Substitutions in a nanobody designed against a DUF3617 family protein

Target, a DUF3617 family protein from unclassified Alphaproteobacteria: MRTVFVLVSALLPSVSLADSVRHLSVPERFWGTWAPDTDLCRDHKAIFVVSAKGYVTSQASCTVQWVTETAGAGGSIYSAHMRCSNPDAPDEITEVNRVIVPNDRGELSAGPDFGQLKSYRRCPAN

Starting nanobody (VHH): QVQLQESGGGLVAAGGSLRLSCAASGNTYLTYSYGWYRQAPGKERELVASIRNDGRTRYADSVKGRFTISRDNAKNTVYLAMASLKPEDTAVYYCAAITLEDIARSARGFGAYAYWGQGTQVTVSS

Folding the sequences together gives this model.
């Protein structure tokens, strides 16, 4: 008289959480005006402006289609998927991706891919 | 966020000259473009001239060679110098502006204006 319980764990395939989270708009943490240096916040050629659905420079107006957030070793990595027009040819729409990596100081690195990031500072709201 | 106030309108004889001014205040440092529009009685409002933050200008065909748009960034002021005035130039003249933030927020692209002055009357007597 001794019953041995054998627990049989069903090995279900692990359904991982997705590698990424899709945002339908730009997360609010990125909204604002960004420049390589705060000295350049009034230089229209050096800045970009971000909103919920917009990414705008003096040379391009982009509508953000979605933003993919992926976990990285140092925190989240974001990729904005956009449709952009040029003020000189507004009917010519291009698909553009932009990688955005925030840091703990409220700064970000951004570029066309992870290997071509440049640093940016948030411009004062004034 | 941008307030616009026109001045310099009035009565002038045909062949004469006027200079309109548009004083901009508020959050003006991200202004992408200024425009001058006019509306004669019974007519639709029409673009007269525009100036981009990079200095590029555009003119309606009816005013080319007679009108000049310019801006003074230190004074936050846009000008419309009008020469060789004709009775057909009689209208209310409006200053308009758009910022990079407005373009980004609306996600509409270039070519629209978000801020308008109250207008200044120009009357050209024959």
């Amino acid at each position: 008289m001794r019953t041995v319980f054998v627990l049989v764990s069903a090995l279900l395939p692990s359904v991982s959480l997705a590698d990424s989270v899709r945002h339908l708009s730009v997360p609010e943490r990125f909204w604002g005006t960004w420049a390589p240096d705060t000295d350049l916040c009034r230089d229209h050629k050096a800045i970009f402006v971000v909103s919920a659905k917009g990414y705008v420079t003096s040379q391009a107006s982009c509508t953000v289609q979605w933003v993919t957030e992926t976990a990285g070793a140092g925190g989240s990595i974001y990729s904005a998927h956009m449709r952009c027009s040029n003020p000189d040819a507004p009917d010519e729409i291009t698909e553009v991706n932009r990688v955005i990596v925030p840091n703990d100081r409220g700064e970000l690195s951004a570029g066309p891919d992870f290997g071509q990031l440049k640093s940016y500072r948030r411009c004062p709201a004034n | 966020q941008v307030q616009l106030q026109e001045s310099g309108g009035g009565l002038v004889a045909a062949g004469g000259s006027l200079r309109l001014s548009c004083a901009a205040s508020g959050n003006t440092y991200l202004t992408y473009s200024y425009g001058w529009y006019r509306q004669a009685p019974g007519k639709e409002r029409e673009l007269v001239a525009s100036i981009r933050n990079d200095g590029r200008t555009r003119y309606a065909d009816s005013v080319k060679g007679r009108f000049t748009i310019s801006r003074d960034n230190a004074k936050n002021t846009v000008y419309l110098a009008m020469a060789s005035l004709k009775p057909e130039d009689t209208a209310v003249y409006y200053c308009a502006a758009i910022t990079l933030e407005d373009i980004a927020r609306s996600a509409r692209g270039f070519g629209a204006y978000a801020y308008w002055g109250q207008g200044t009357q120009v009357t050209v007597s024959s």

Residues are numbered sequentially along each chain, without an antibody numbering scheme. All structures are models, and computation, not experiment, decides whether a change strengthens, weakens or maintains binding.

The site spans a strand surface around target V49 and V56, helical H44, and loop residues including R42, I47, S51, S58, P87, D88 and N126. Initially, CDR1 lies against target R42, H44, S58 and N126, CDR2 reaches H44, P87 and D88, and CDR3 covers the hydrophobic I47, V49 and V56. Each variant is made from and compared with the template, the best design up to that point. All substitutions are in the binder.

The first variant pairs E101F with A104S in CDR3, which is predicted to make the binder stick much less tightly. In the template, binder E101 only grazes target V49, while A104 rests on target V49 and V56 and hydrogen bonds through its backbone to S51. The variant has no reliable pose. A hydroxyl may suit the two valines poorly, or phenylalanine may crowd the site, but the effects cannot be separated.

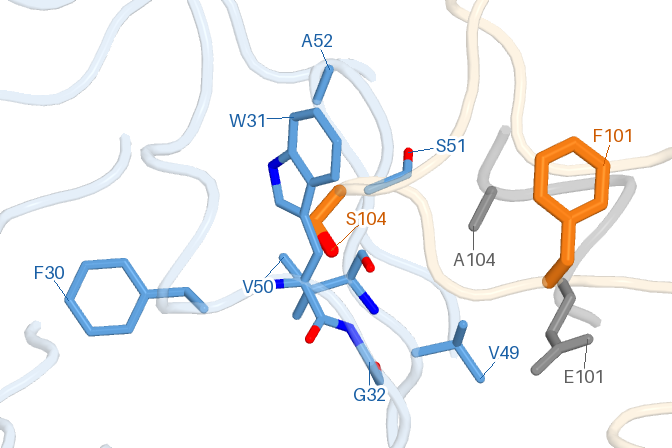
A104S and E101F overlaid on the template's pose near target V49, V50 and S51, with old side chains gray, new ones orange and target residues blue. Dashes in these pictures mark polar contacts in a single prediction; the text counts only contacts that most of the models share.

With R56K in CDR2 and G109A in CDR3, the modelled complex seems about as tightly bound. Lysine preserves the salt bridge to target D88, suggesting that positive charge matters more here than the shape of arginine. Binder A109 gives up only a marginal contact with target S61. The template is unchanged.

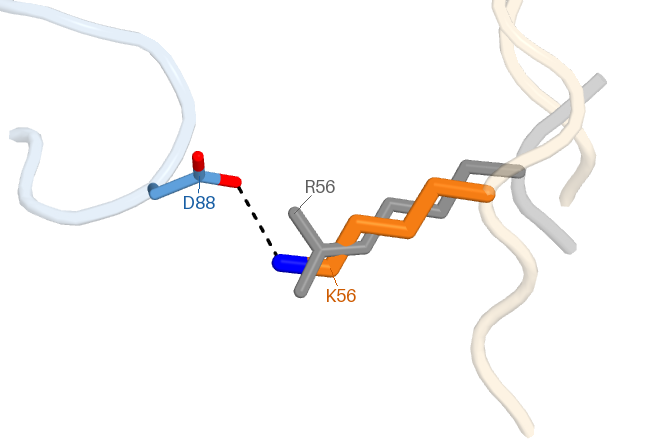
R56K beside target D88.

The CDR1 variant Y29D/T31Q is predicted to be a far weaker binder, and is discarded. Binder Y29 lies against target R42 and N126 with a backbone hydrogen bond to H44, whereas T31 scarcely reaches H44. No dependable pose emerges for the variant. Aspartate could in principle pair with target R42, but may be too short to replace the ring's packing; the glutamine could also be responsible.

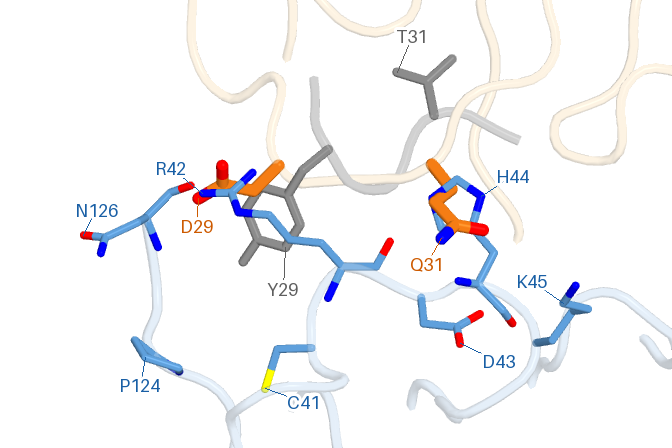
Y29D and T31Q overlaid on the template's pose near target R42, H44 and N126.

For the binder carrying Y29K alone, the computed association is on par with the template. Lysine still lies along target R42 and keeps the backbone bond to H44, although it brings two positive charges together. Binder A107 gains a backbone hydrogen bond to target T63. A long side chain can apparently stand in for the ring, but the template retains tyrosine.

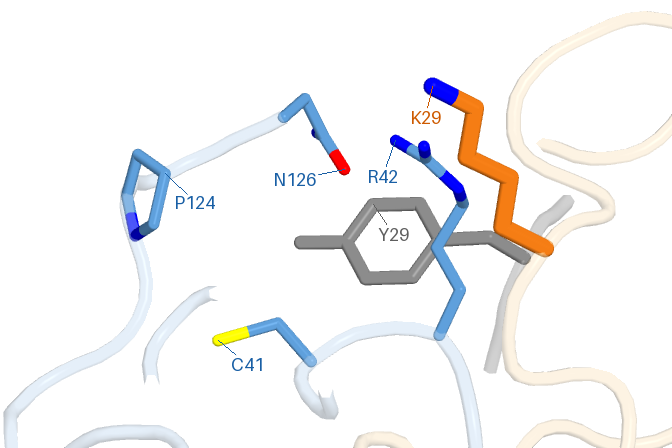
Y29K near target C41, R42 and N126.

With L30E in CDR1 and L100H in CDR3, predicted engagement of the target wanes sharply, and neither is kept. Binder L30 lightly brushes target T33, C41, H44 and I47, and L100 sits against I47. The variant cannot be placed with confidence. Both substitutions put polar groups near the same isoleucine, plausibly disrupting a hydrophobic contact.

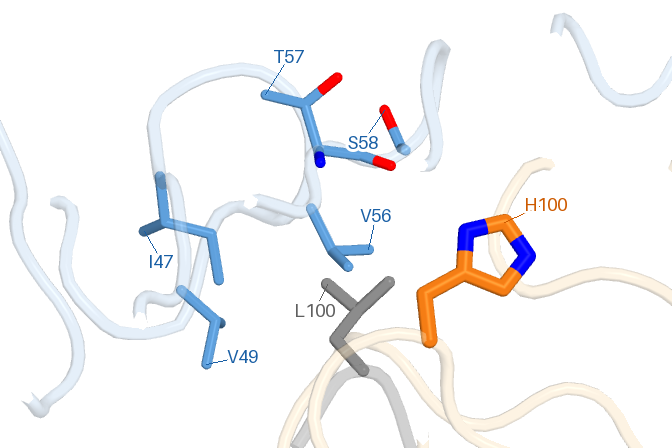
L100H overlaid on the template's pose near target I47, V49 and V56.

Y29F in CDR1 with L100N in CDR3 is expected to make the binder hold on far less tightly. The pose is again uncertain, and the template stands. Phenylalanine removes only a hydroxyl from the ring facing target R42, and even lysine was tolerated there. Suspicion therefore falls on the polar asparagine replacing leucine against target I47, although it is not tested alone.

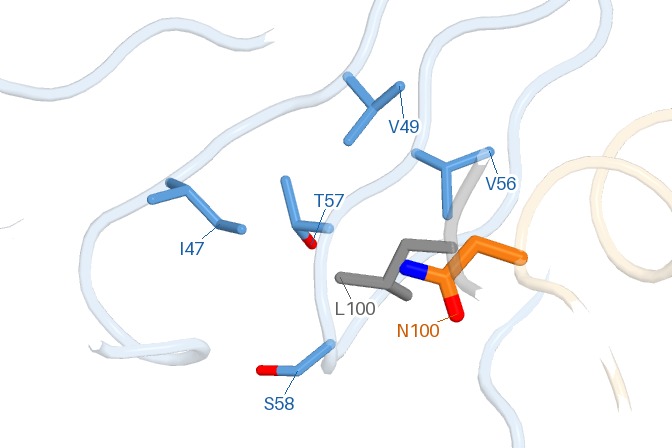
L100N overlaid on the template's pose near target I47, V49 and V56.

With E101R and G111D in CDR3, the modelled complex seems more tightly bound, and this variant becomes the template. Binder R101 packs against target V49, which glutamate hardly reached, presumably using its longer aliphatic stem. Position 111 has no consistent target contact before or after, and binder N27 loses its packing on target N126. The valine contact is a plausible source of the gain, but the two substitutions share the credit.

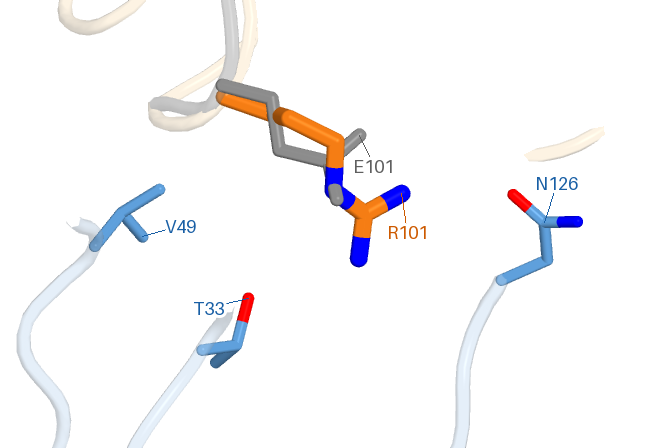
E101R near target T33, V49 and N126.

The CDR3 variant R101W/F110G is computed to be a much weaker binder, with no trustworthy pose, and is dropped. It exchanges the arginine on target V49 for a rigid ring and removes the phenylalanine that covers target A60, S61 and P87. Glycine would leave that surface bare and loosen the loop, though a poorly fitting tryptophan may contribute.

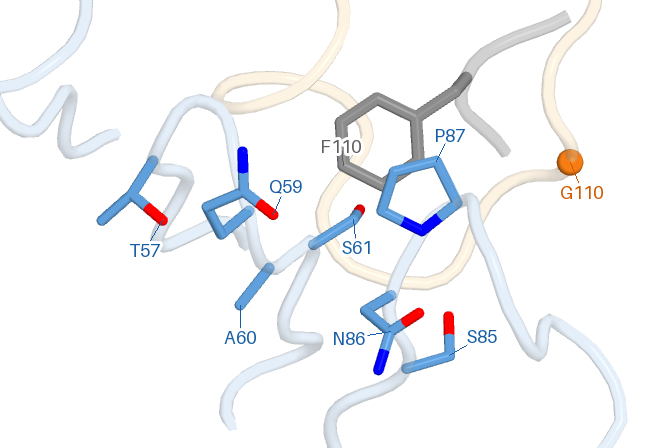
F110G overlaid on the template's pose near target A60, S61 and P87.

For the binder carrying T31I in CDR1, N53H in CDR2, and R105V and A107G in CDR3, association is predicted to be favored over the template. Binder I31 makes a backbone hydrogen bond to target H44, previously only grazed. Binder H53 gives up asparagine's hydrogen bond to H44 but packs on both H44 and target S58. Position 105 still just skims target S51, and position 107 loses a faint contact with target T63.

Elsewhere, binder L30 gains a backbone bond to target H44, L100 packs against that histidine, and Y32 bonds to the backbone of target S58, while R52 leaves target P87. A closer fit around H44 may explain the gain, which cannot be assigned to one substitution. All four are carried forward.

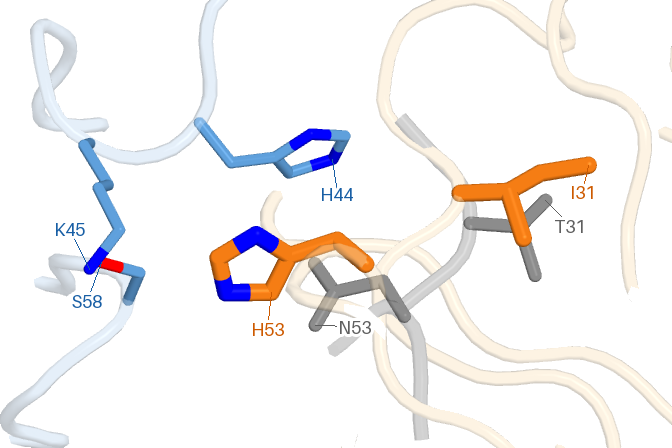
N53H and T31I near target H44, K45 and S58.

With Y32D in CDR1 and L100F in CDR3, modelled engagement falls steeply, and both are rejected. Binder Y32 packs on and hydrogen bonds to target S58, and L100 now nestles among target H44, I47 and T57. The variant has no well-defined pose. Phenylalanine is hydrophobic but may be too bulky for this niche, and aspartate may place an unpaired charge in the interface.

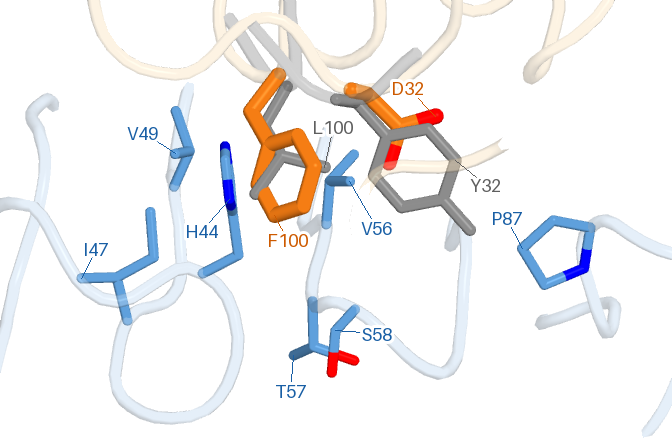
L100F and Y32D near target H44, I47, T57 and S58.

A112D alone, in CDR3, is predicted to make the binder stick more tightly and enters the template. Neither alanine nor aspartate makes a lasting target contact, and binder Y32 even loses its hydrogen bond to target S58. The contacts do not explain this gain; an effect on loop conformation is possible.

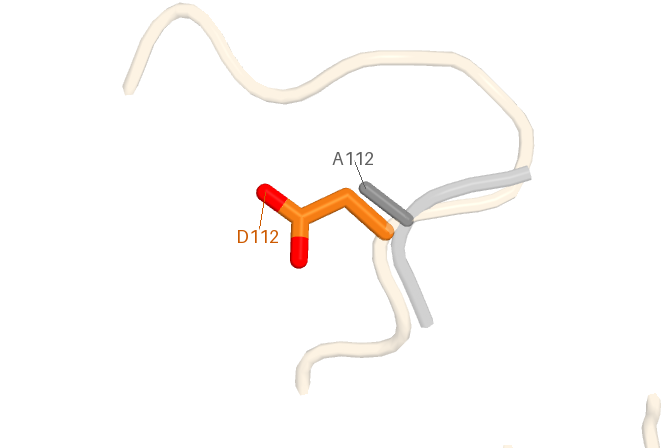
A112D, with no target residue close enough to be drawn.

With Y32T in CDR1 and S106H in CDR3, the computed complex seems more tightly bound, and both are adopted. Binder T32 trades tyrosine's packing on target S58 for a hydrogen bond to H44, while position 106 stays out of regular contact. The backbone bond to H44 from binder I31 gives way to one from Y29, and binder R52 returns to target P87. The ring at position 32 is thus dispensable here, and a small neutral hydroxyl may suit the histidine better.

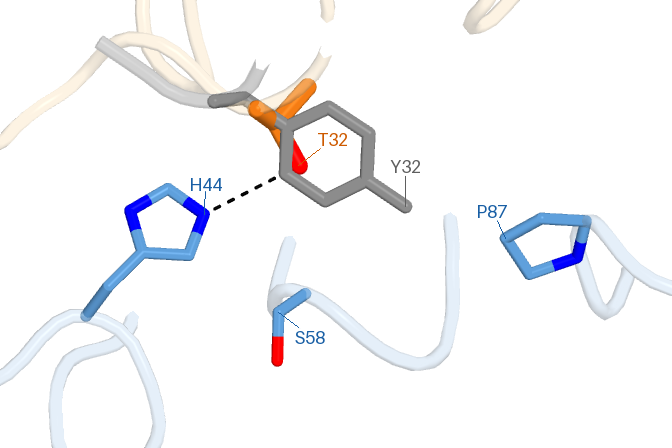
Y32T near target H44, S58 and P87.

The variant combining Y29W in CDR1 with A104P in CDR3 is predicted to be a far weaker binder and is set aside. The pose shifts. Binder W29 stays on target R42 but lacks the backbone bond to H44. Binder P104 loses alanine's packing on target V49, G54 and V56 and its backbone bond to S51, and only skims S61. The contacts from binder T32 to target H44 and from L100 to target T57 also disappear. Proline has no amide hydrogen and constrains the backbone, so it may dislodge this closely seated loop.

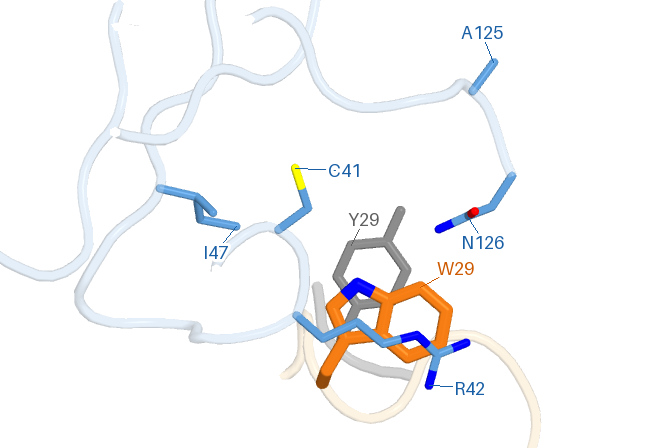
Y29W near target C41, R42 and N126.

For the binder carrying Y29W in CDR1 with D54S in CDR2, the modelled association is favored, giving a new template. Here binder W29 both packs on target R42 and keeps the backbone bond to H44. Position 54 makes no stable target contact, and binder R52 again leaves target P87. The broad indole may cover the arginine better, though D54S could contribute indirectly. This result points to proline as the likely cause of the preceding loss.

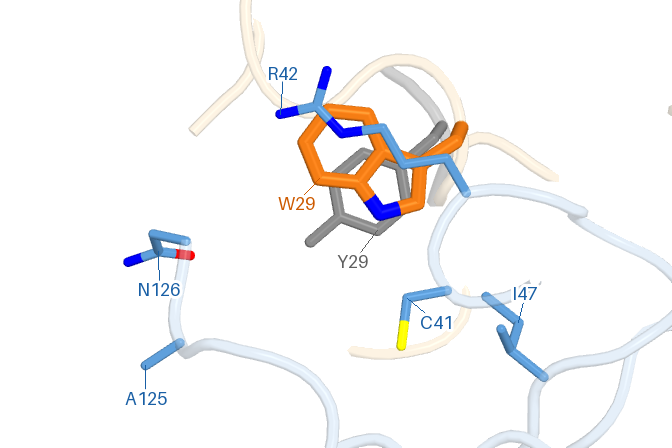
Y29W beside target R42, with I47 and N126 nearby.

With N27T in CDR1 and I103R in CDR3, predicted engagement weakens greatly, and no convincing pose remains. In the template, binder N27 hydrogen bonds to target N126 and I103 lies on target V56. Threonine may not reproduce that bond, and arginine brings bulk and charge to a hydrophobic contact. Neither is kept.

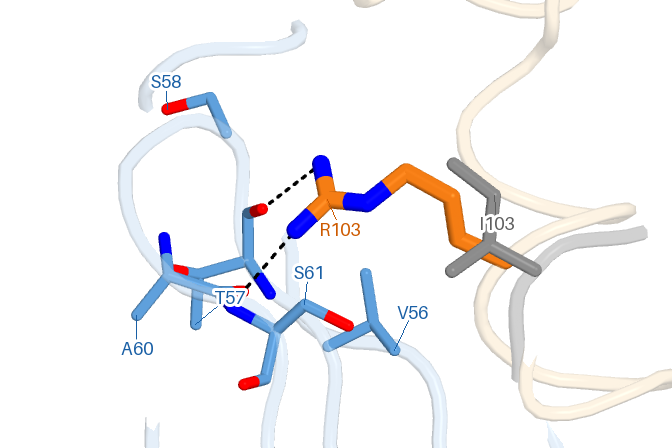
I103R overlaid on the template's pose near target V56, T57 and S58.

The best design carries Y29W, T31I, Y32T, N53H, D54S, E101R, R105V, S106H, A107G, G111D and A112D. It is predicted to bind far better than the starting nanobody, with a confidently modelled interface.

Final sequence: QVQLQESGGGLVAAGGSLRLSCAASGNTWLITSYGWYRQAPGKERELVASIRHSGRTRYADSVKGRFTISRDNAKNTVYLAMASLKPEDTAVYYCAAITLRDIAVHGRGFDDYAYWGQGTQVTVSS

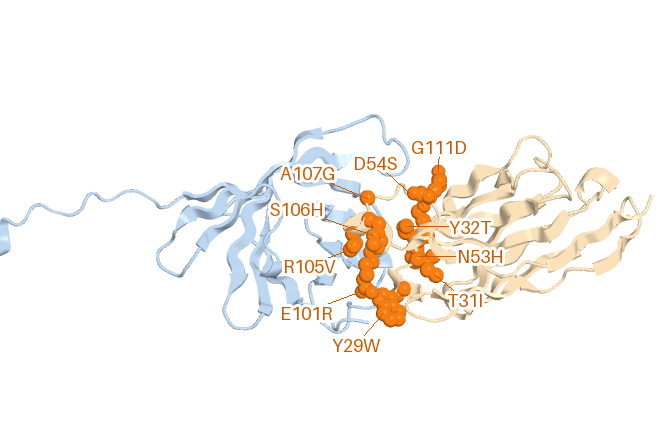
The final complex, with the target pale blue, the binder pale orange and side chains that differ from the start as orange spheres.

The predictions favor a hydrophobic CDR3 face: binder L100 against target H44, I47, V56 and T57, I103 on V56, a small A104 on V49 and V56 with its backbone bonded to S51, and aromatic F110 across V56, S61 and P87. Around target H44, they favor backbone bonds from binder positions 29 and 31, a hydrogen bond from T32 and packing from H53. Target R42 accommodates a large side chain at binder position 29, and N126 pairs with binder N27. Target D88 is met by positive charges at binder positions 52 and 56, with lysine also acceptable at 56. Arginine at binder position 101 and aspartate at 112 accompany gains, the latter without direct contact.

The predictions disfavor variants with polar or bulkier replacements for binder L100, arginine at 103, serine or proline at 104, glycine at 110, large aromatics at 101, or acidic residues at 29, 30 or 32. Each of these appears only alongside another substitution, so the individual cautions remain inferences.